The starting design is an antibody Fv modelled against a conserved domain protein from Desulfovibrionaceae.

Target sequence: MLNRASLEGDVEARLRRLPIGHCLDLRTFKRNRSVCFHRTGADAYGVVEKGFHEESWEGLSLDEALRLLRTLLRREFPRSTKVRCYTLSSPDAADVNRMGHGAGRFGIAR

Starting design: VH: EVQLQQSGAELVRPGSSVKISCKGSGYTFTSYAMNWVKQRPGQGLEWIGQILPGFGSANYNGKFKGKATLTADKSSSTAYMQLSSLTSEDSAVYFCASLIPNINYYQEFWGQGTSVTVSS VL: DIVLTQSPASLTVSLGQRATISCRASESVLGTSYSLLHWYQQKPGQPPKLLIYRGSNLDSGIPARFSGSGSRTDFTLTINPVEADDVATYYCQQLYSRPYTFGGGTKLEIK

Predicted complex (target, then binder):
């Protein structure tokens, strides 16, 4: 569990060291809403939102992903004081961790 | 079912500007970066840059900064590239492409290409 | 910028023979477990067509006679056996870091 007050800094540090091909999956305590980051290149990230909204983004720089994070935390984690954080070796592992949400959006043809 | 439809060929004068379009359909336009690629006659491919339609932000190959300007209109699912201060070096076919680097899936779609001819 | 050097610039082979095309990167394009290097086929008047992604993965609908190998900086596209439909120019591209550069291309012709 990560503290909401320092979450943006904690996520930035984790995304910078995330191995290419791995994911950083943020979830609510109940695991029913999520924001998942997928590092796809040296400065390239995909993001999948599953919760009150279902959207995805591909090809973001780290800075763009962090700007998006601020928006998605307000939208999907409005009352969370702590956030679950998982480091996963693939986007498919992030989908398995979701409670009742659809498949991830890290590829169209999955 | 996914299509990237580009605007028609352009014949333009040196020193002018041209704006070409790429309309995406059959997929969520705002989810994927739109890339632009240049190909001069009988030559190879050059990556110009990409735009993220959901953000409106663009990343350029430094070689094309000041030459190309990338924009997108989310409401029409259309990406645009403007080329300025045209010279004969800008005569080429320009492709749009949705390129998605991904560990588990790789997906890409290419437009048919737009020919730009700069002629006096 | 990562420079991709393809060799040879052109290649002439007989039908049924093996064609081998090289792409060398100026820096490693290796992610954690795969390289972010892709191979394209392009015929005149057409956009590039993806053949191989991430070094060695055959794209859907591409014949098994195409294969990719290599890692980090040295990559090979192999066509075996070569068929008449394979007359085209072949490009490598890296998607490891921006700008996403291409190799200079290799023209394949049949005797």
């Amino acid at each position: 569990m990560l503290n909401r007050a320092s979450l943006e800094g904690d996520v930035e540090a984790r995304l910078r060291r995330l191995p290419i091909g791995h994911c950083l999956d943020l979830r609510t305590f109940k695991r029913n809403r999520s924001v998942c980051f997928h590092r796809t290149g040296a400065d390239a990230y995909g993001v999948v939102e599953k919760g009150f909204h279902e959207e995805s983004w591909e090809g973001l720089s780290l800075d763009e992903a962090l700007r998006l994070l601020r928006t998605l935390l307000r939208r999907e984690f409005p009352r969370s004081t702590k956030v679950r954080c998982y480091t996963l070796s693939s986007p498919d592992a992030a989908d398995v961790n979701r409670m009742g949400h659809g498949a991830g959006r890290f590829g169209i043809a999955r | 079912e996914v299509q990237l439809q580009q605007s028609g060929a352009e014949l333009v004068r040196p020193g002018s500007s041209v704006k070409i379009s790429c309309k995406g359909s059959g997929y969520t336009f705002t989810s994927y970066a739109m890339n632009w690629v240049k190909q001069r006659p009988g030559q190879g491919l050059e990556w110009i840059g990409q735009i993220l339609p959901g953000f409106g932000s663009a990343n350029y190959n430094g070689k094309f900064k000041g030459k190309a300007t990338l924009t997108a209109d989310k409401s029409s699912s259309t990406a645009y590239m403007q080329l300025s201060s045209l010279t004969s070096e800008d005569s080429a076919v320009y492709f749009c492409a949705s390129l998605i680097p991904n560990i588990n899936y790789y997906q890409e779609f290419w437009g048919q290409g737009t020919s730009v001819t700069v002629s006096s | 910028d990562i420079v991709l050097t393809q060799s040879p610039a052109s290649l002439t082979v007989s039908l049924g023979q093996r064609a081998t095309i090289s792409c060398r990167a100026s820096e490693s394009v290796l992610g954690t477990s795969y390289s972010l290097l892709h191979w394209y086929q392009q015929k005149p008047g057409q956009p590039p067509k993806l053949l191989i992604y991430r070094g060695s993965n055959l794209d859907s609908g591409i014949p098994a006679r195409f294969s990719g190998s290599g890692s980090r900086t040295d990559f090979t596209l192999t066509i075996n056996p070569v068929e008449a439909d394979d007359v085209a120019t072949y490009y490598c591209q890296q998607l490891y870091s921006r700008p996403y550069t291409f190799g200079g291309g290799t023209k394949l012709e049949i005797k």

All structures and effects described here are computed, and none has been measured in an experiment. Binder residues are marked HC (heavy chain) or LC (light chain) and numbered sequentially along each chain, while unmarked residues belong to the target.

The heavy chain sits against a strand of the target and the neighboring helix. HC Ser31 hydrogen-bonds to the backbone of Ser56 and Glu58, and HC Tyr32 lies against Glu58 and Arg105. In CDR-H2, HC Leu52 covers Gly59 and Leu60, HC Phe55 meets Leu60, Arg67 and Leu68, and HC Ser57 hydrogen-bonds to Glu64. CDR-H3 reaches Thr40 and Pro91. The light chain mainly engages loops, with LC Thr32 at Pro19 and Ile20, LC Tyr96 at Ile20 and Ala42, and LC Arg98 bonded to the backbone of Asp43 and Gly59. Each step is compared with the working design, the best found up to that point.

The first step, HC Ser57Asn + LC Arg98Lys, is computed to be strongly unfavorable. The variant has no reliable pose, so only the old contacts can be read. Lysine keeps the positive charge but lacks the broad guanidinium group with which arginine can bridge Asp43 and Gly59. Asparagine may also fit less well beside Glu64 than the small serine. Either edit could be responsible.

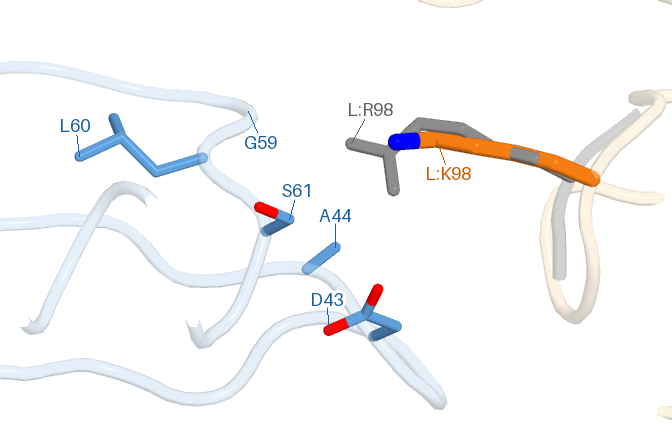
LC Arg98Lys laid onto the earlier pose near Asp43 and Gly59, with the old side chain in gray, the new one in orange and target residues in blue. Throughout, dashed lines are the polar contacts of just the one model drawn; the description keeps to bonds found in a majority of the models.

With HC Thr30Pro + LC Thr32Asp + LC Arg98Ile, predicted affinity is far lower, and the model cannot place the binder with confidence. HC Thr30 only grazes Trp57, though proline could distort its loop. Aspartate brings a charge to where LC Thr32 rests on nonpolar Pro19, and the isoleucine side chain cannot make the hydrogen bonds of LC Arg98.

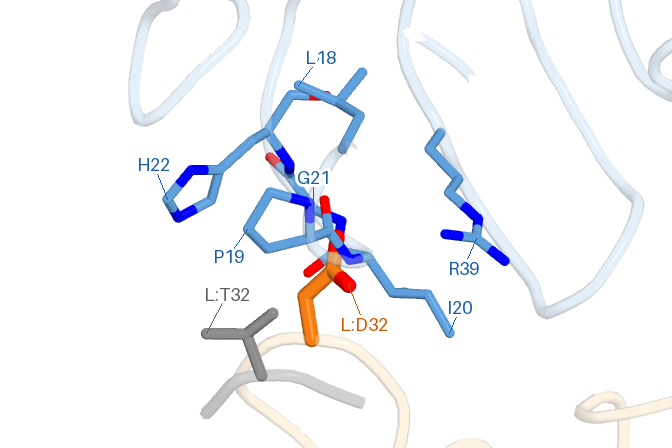
LC Thr32Asp laid onto the earlier pose beside Pro19, Ile20 and His22.

HC Asn102Val + HC Asn104Trp + LC Arg98His is also computed to be highly unfavorable, leaving no dependable pose. Both asparagines are peripheral here, HC Asn102 near His38, Thr40 and Phe106, and HC Asn104 near Arg110. Histidine is probably too short to span Asp43 and Gly59, although the bulky tryptophan could also disturb CDR-H3.

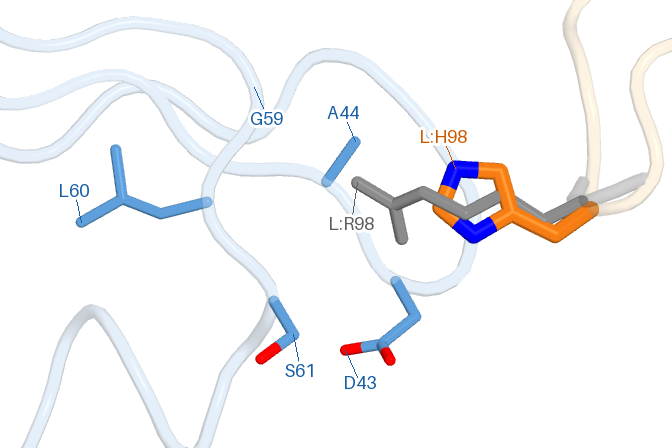
LC Arg98His laid onto the earlier pose near Asp43 and Gly59.

Predicted affinity is much lower for HC Asn102Gln + LC Gly31Ser, and the binding mode becomes uncertain. The old contacts are too faint to explain this, with LC Gly31 just brushing Ile20. CDR-L1 may need the backbone freedom of glycine, or the longer glutamine may not fit near Thr40.

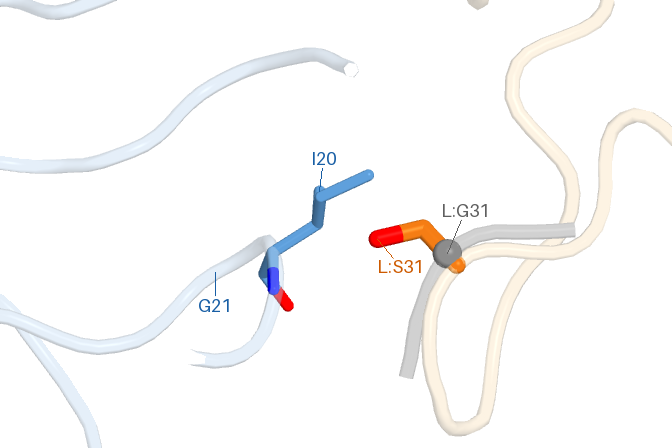
LC Gly31Ser laid onto the earlier pose next to Ile20 and Gly21.

HC Leu52Ile + HC Asn104Val + HC Tyr105Val is computed to be favorable. HC Ile52 covers Gly59 and Leu60 as leucine did, and HC Val104 trades a faint contact with Arg110 for one with His38. HC Val105 rests against Gly100, whereas the tyrosine had no consistent partner. Compact nonpolar side chains may let CDR-H3 fit more closely, but the credit cannot be divided. All three edits enter the working design.

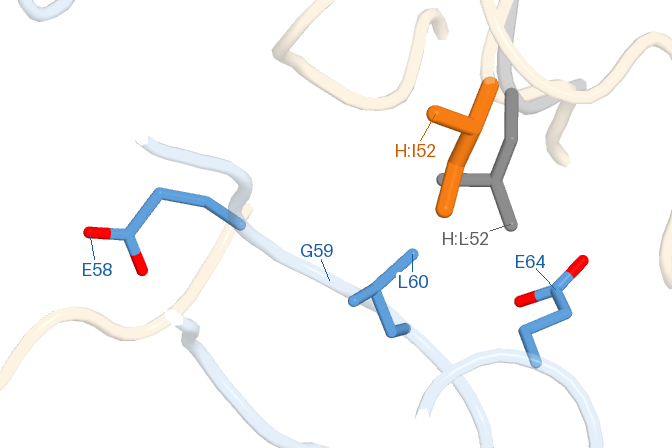
HC Leu52Ile with Glu58, Gly59, Leu60 and Glu64.

Next, LC Leu95Asn + LC Arg98Thr gives a far lower predicted affinity and no trustworthy pose. LC Leu95 only skims Gly41, but LC Arg98 in the working design adds a salt bridge with Asp43 to its hydrogen bonds. Short, neutral threonine is unlikely to replace these. Lysine, isoleucine, histidine and threonine have now all accompanied large losses, which points to the arginine, though it is never edited alone.

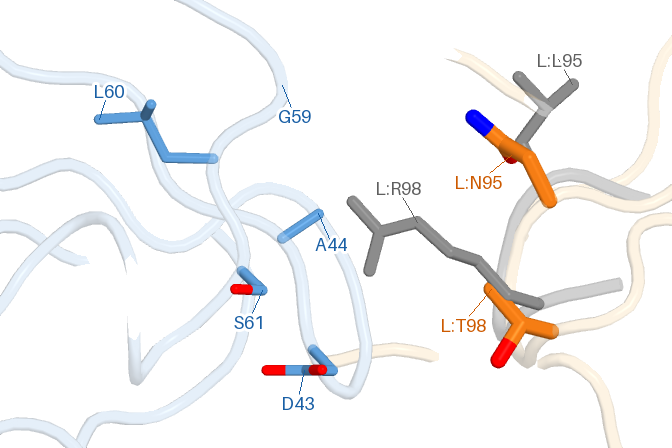
LC Leu95Asn + LC Arg98Thr laid onto the earlier pose, with Asp43, Gly59 and Leu60.

HC Gln107Met + LC Leu36Pro is computed to be roughly neutral. Methionine gives up the glutamine's contact with Arg105, while proline stays lightly against Ile20 and Thr40 but leaves Gly41. As the pose shifts, HC Gln50 and LC Thr32 lose hydrogen bonds, HC Ala33 gains a backbone bond with Glu58, and LC Thr32 settles against Pro19 and His22. These changes seem to cancel, and neither edit is kept.

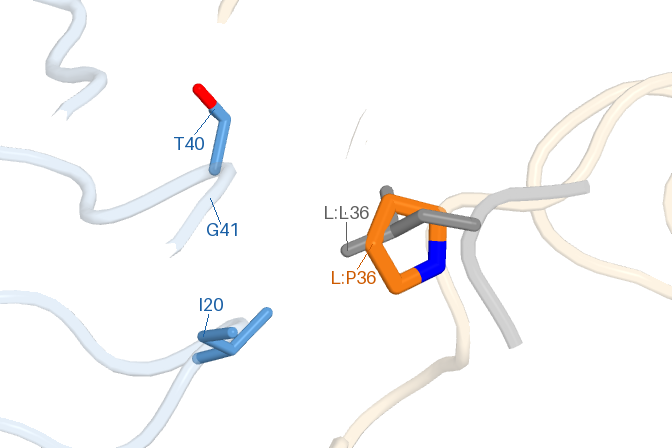
LC Leu36Pro with Ile20, Thr40 and Gly41.

For HC Gly54Leu, predicted affinity is higher. Glycine made no lasting contact, whereas leucine reaches the edge of Trp57 and Leu68, a nonpolar patch suited to an aliphatic side chain. The pose adjusts, bringing HC Ile52 against Glu64 and taking HC Phe55 off Leu60. Because the new contact is light, the benefit may come partly from this reseating. The edit is carried forward.

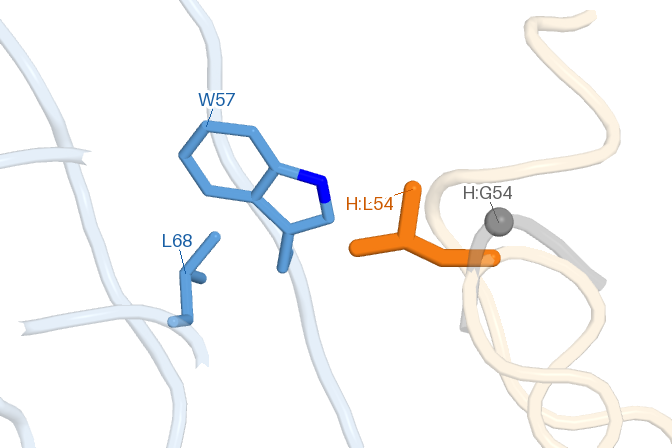
HC Gly54Leu with Trp57 and Leu68.

The pair HC Ile100Thr + HC Ile103Val is computed to be favorable. The edited residues do little directly: HC Thr100 comes just within reach of Glu58, and HC Val103 loses a marginal contact with Arg105. In the shifted pose, however, HC Pro101 and HC Asn102 lie against Thr40, and HC Asn102 hydrogen-bonds to Glu58. HC Gln50 and LC Thr32 give up bonds to the target backbone. The smaller side chains plausibly let CDR-H3 seat better, and both join the working design.

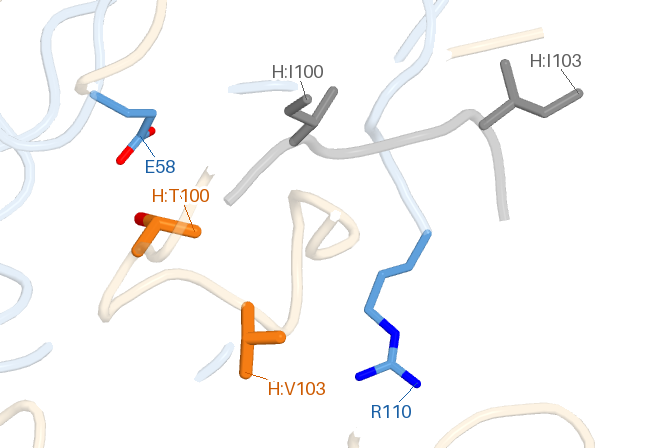
HC Ile100Thr + HC Ile103Val near Glu58 and Arg110, with the old binder laid onto the new pose.

LC Leu36Ser leaves predicted affinity far lower. Leucine lightly touches Ile20, Thr40 and Gly41, while serine reaches only Thr40. Despite some gains elsewhere, HC Asn102 comes off Thr40, HC Tyr106 off Glu58 and LC Tyr96 off Ala42. Since proline was tolerated in an earlier pair, this position may need nonpolar bulk near Ile20 to support the surrounding loops.

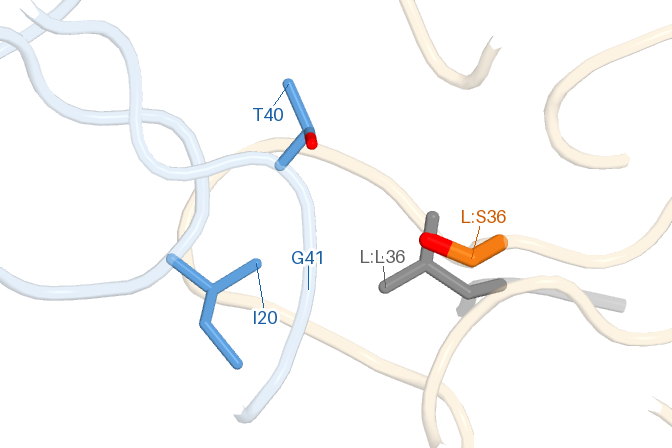
LC Leu36Ser with Ile20, Thr40 and Gly41.

The combination HC Tyr27Leu + HC Tyr32Glu + HC Asn102Tyr is computed to be very unfavorable, and no credible pose emerges. Both original tyrosines rest on Ile108, and HC Tyr32 also lies against Glu58, which would probably repel a glutamate. A large ring replacing HC Asn102 may crowd Thr40 and break the hydrogen bond to Glu58. The individual effects cannot be separated.

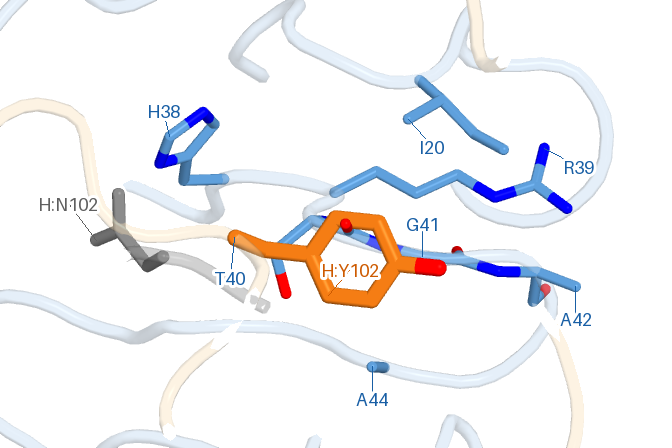
HC Asn102Tyr laid onto the earlier pose near His38, Thr40 and Ala42.

With HC Tyr106Phe, predicted affinity is essentially unchanged. The ring still lies against Glu58, but without the hydroxyl the hydrogen bond to Ser56 disappears. That bond appears dispensable, or is offset by the one HC Gln50 regains with the Gly59 backbone. The working design keeps tyrosine.

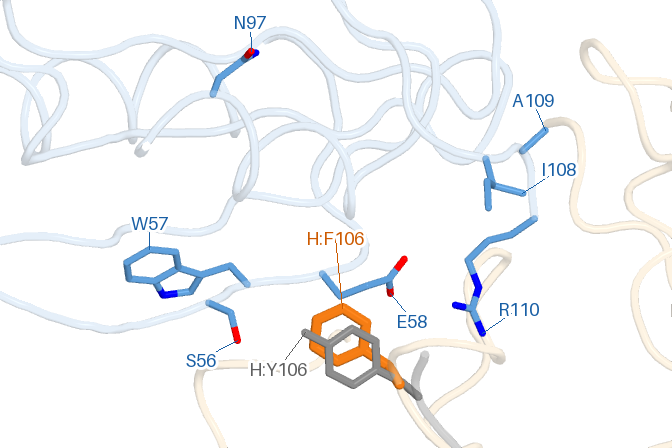
HC Tyr106Phe with Ser56, Trp57 and Glu58.

LC Tyr100Leu is computed to be strongly unfavorable. Tyrosine makes only a glancing contact with Ala44 and leucine has no stable one, a difference too small to explain the loss. The pose moves, and HC Tyr106 leaves Glu58 even as HC Gln50 and LC Thr32 gain contacts. The ring may help support CDR-L3 or the pairing of the two chains.

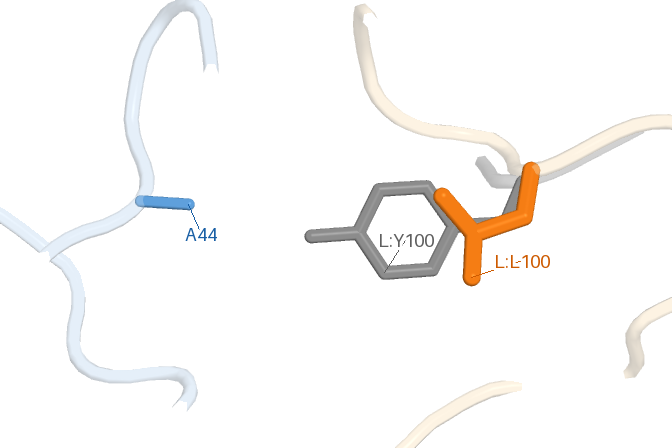
LC Tyr100Leu beside Ala44.

Predicted affinity stays about level after HC Ser57Thr + LC Thr32Ala + LC Ser97Ala. HC Thr57 retains a hydroxyl and the bond to Glu64. LC Ala32 loses contact with Pro19 but bonds to Ile20 through its backbone, and LC Ala97 grazes Ala42 as serine did. HC Asn102 slips off Thr40. These small replacements seem to preserve most of what matters, and none is adopted.

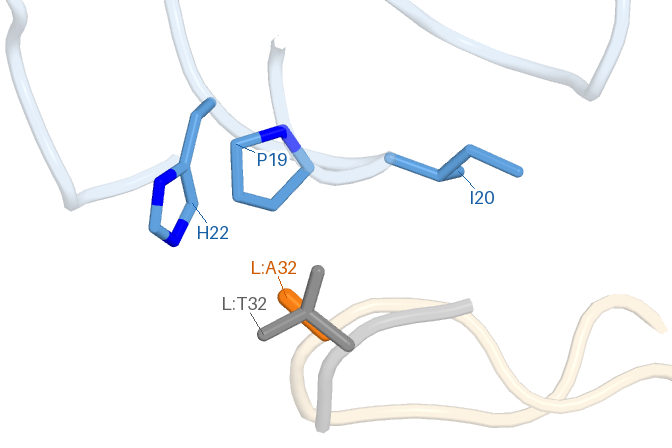
LC Thr32Ala with Pro19, Ile20 and His22.

HC Ile52Gln + HC Pro101Tyr is computed to be about neutral. Glutamine maintains contact with Leu60 and Glu64 and adds a hydrogen bond to the Glu58 backbone, while tyrosine takes over proline's place on Thr40. The pose shifts, bringing HC Val103 onto Pro91 and restoring a backbone bond between LC Thr32 and Ile20, but HC Asn102 loses its hold on Thr40 and Glu58. The exchange appears even, so the working design stands.

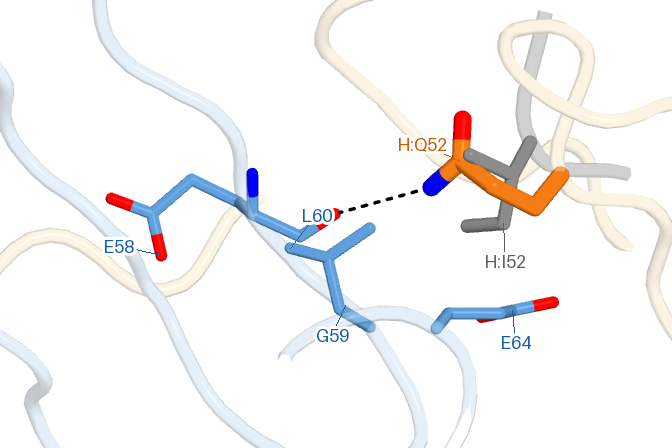
HC Ile52Gln with Glu58, Gly59, Leu60 and Glu64.

The best design overall carries HC Leu52Ile + HC Gly54Leu + HC Ile100Thr + HC Ile103Val + HC Asn104Val + HC Tyr105Val, with the light chain unchanged. Its predicted affinity is far higher than the starting design's, and its interface is modelled with confidence.

Final design: VH: EVQLQQSGAELVRPGSSVKISCKGSGYTFTSYAMNWVKQRPGQGLEWIGQIIPLFGSANYNGKFKGKATLTADKSSSTAYMQLSSLTSEDSAVYFCASLTPNVVVYQEFWGQGTSVTVSS VL: DIVLTQSPASLTVSLGQRATISCRASESVLGTSYSLLHWYQQKPGQPPKLLIYRGSNLDSGIPARFSGSGSRTDFTLTINPVEADDVATYYCQQLYSRPYTFGGGTKLEIK

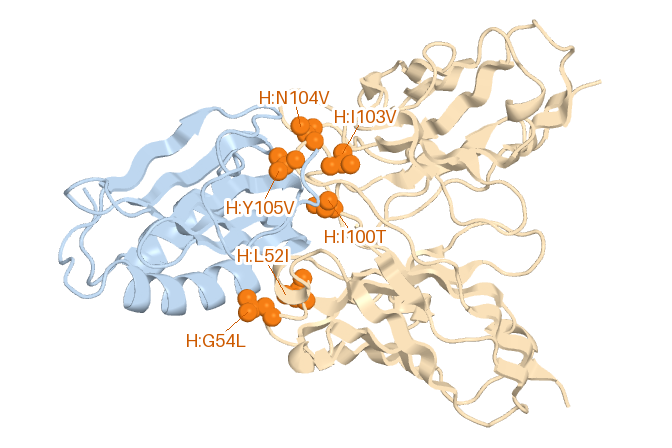
The whole final complex, with the target in pale blue, the binder in pale orange and the side chains that differ from the start as orange spheres.

The predictions favor a binder that surrounds Glu58, using the backbone of HC Ser31, rings at HC 32 and HC 106, and a short amide at HC 102. On the helix side, they favor leucine at HC 54 against Trp57, phenylalanine at HC 55 against Arg67 and Leu68, and a small hydroxyl side chain at HC 57 for Glu64. HC 52 can cover Leu60 with an aliphatic side chain or glutamine. Compact residues at HC 100 and HC 103 to 105 appear helpful as a group. In the final model, HC Tyr27, HC Gln107 and HC Phe109 also gather around Ile108, and framework LC Tyr53 holds Arg110.

In the light chain, the predictions favor keeping LC Arg98 for Asp43 and Gly59, LC Tyr96 over Ile20 and Ala42, a nonpolar residue at LC 36 and tyrosine at LC 100. The clearest edits to avoid are serine at LC 36 and leucine at LC 100, each costly alone despite how little those positions touch the target. Replacing LC Arg98 or HC Asn102, or placing acidic residues beside Glu58 or Pro19, also looks risky, although that evidence comes only from combined edits.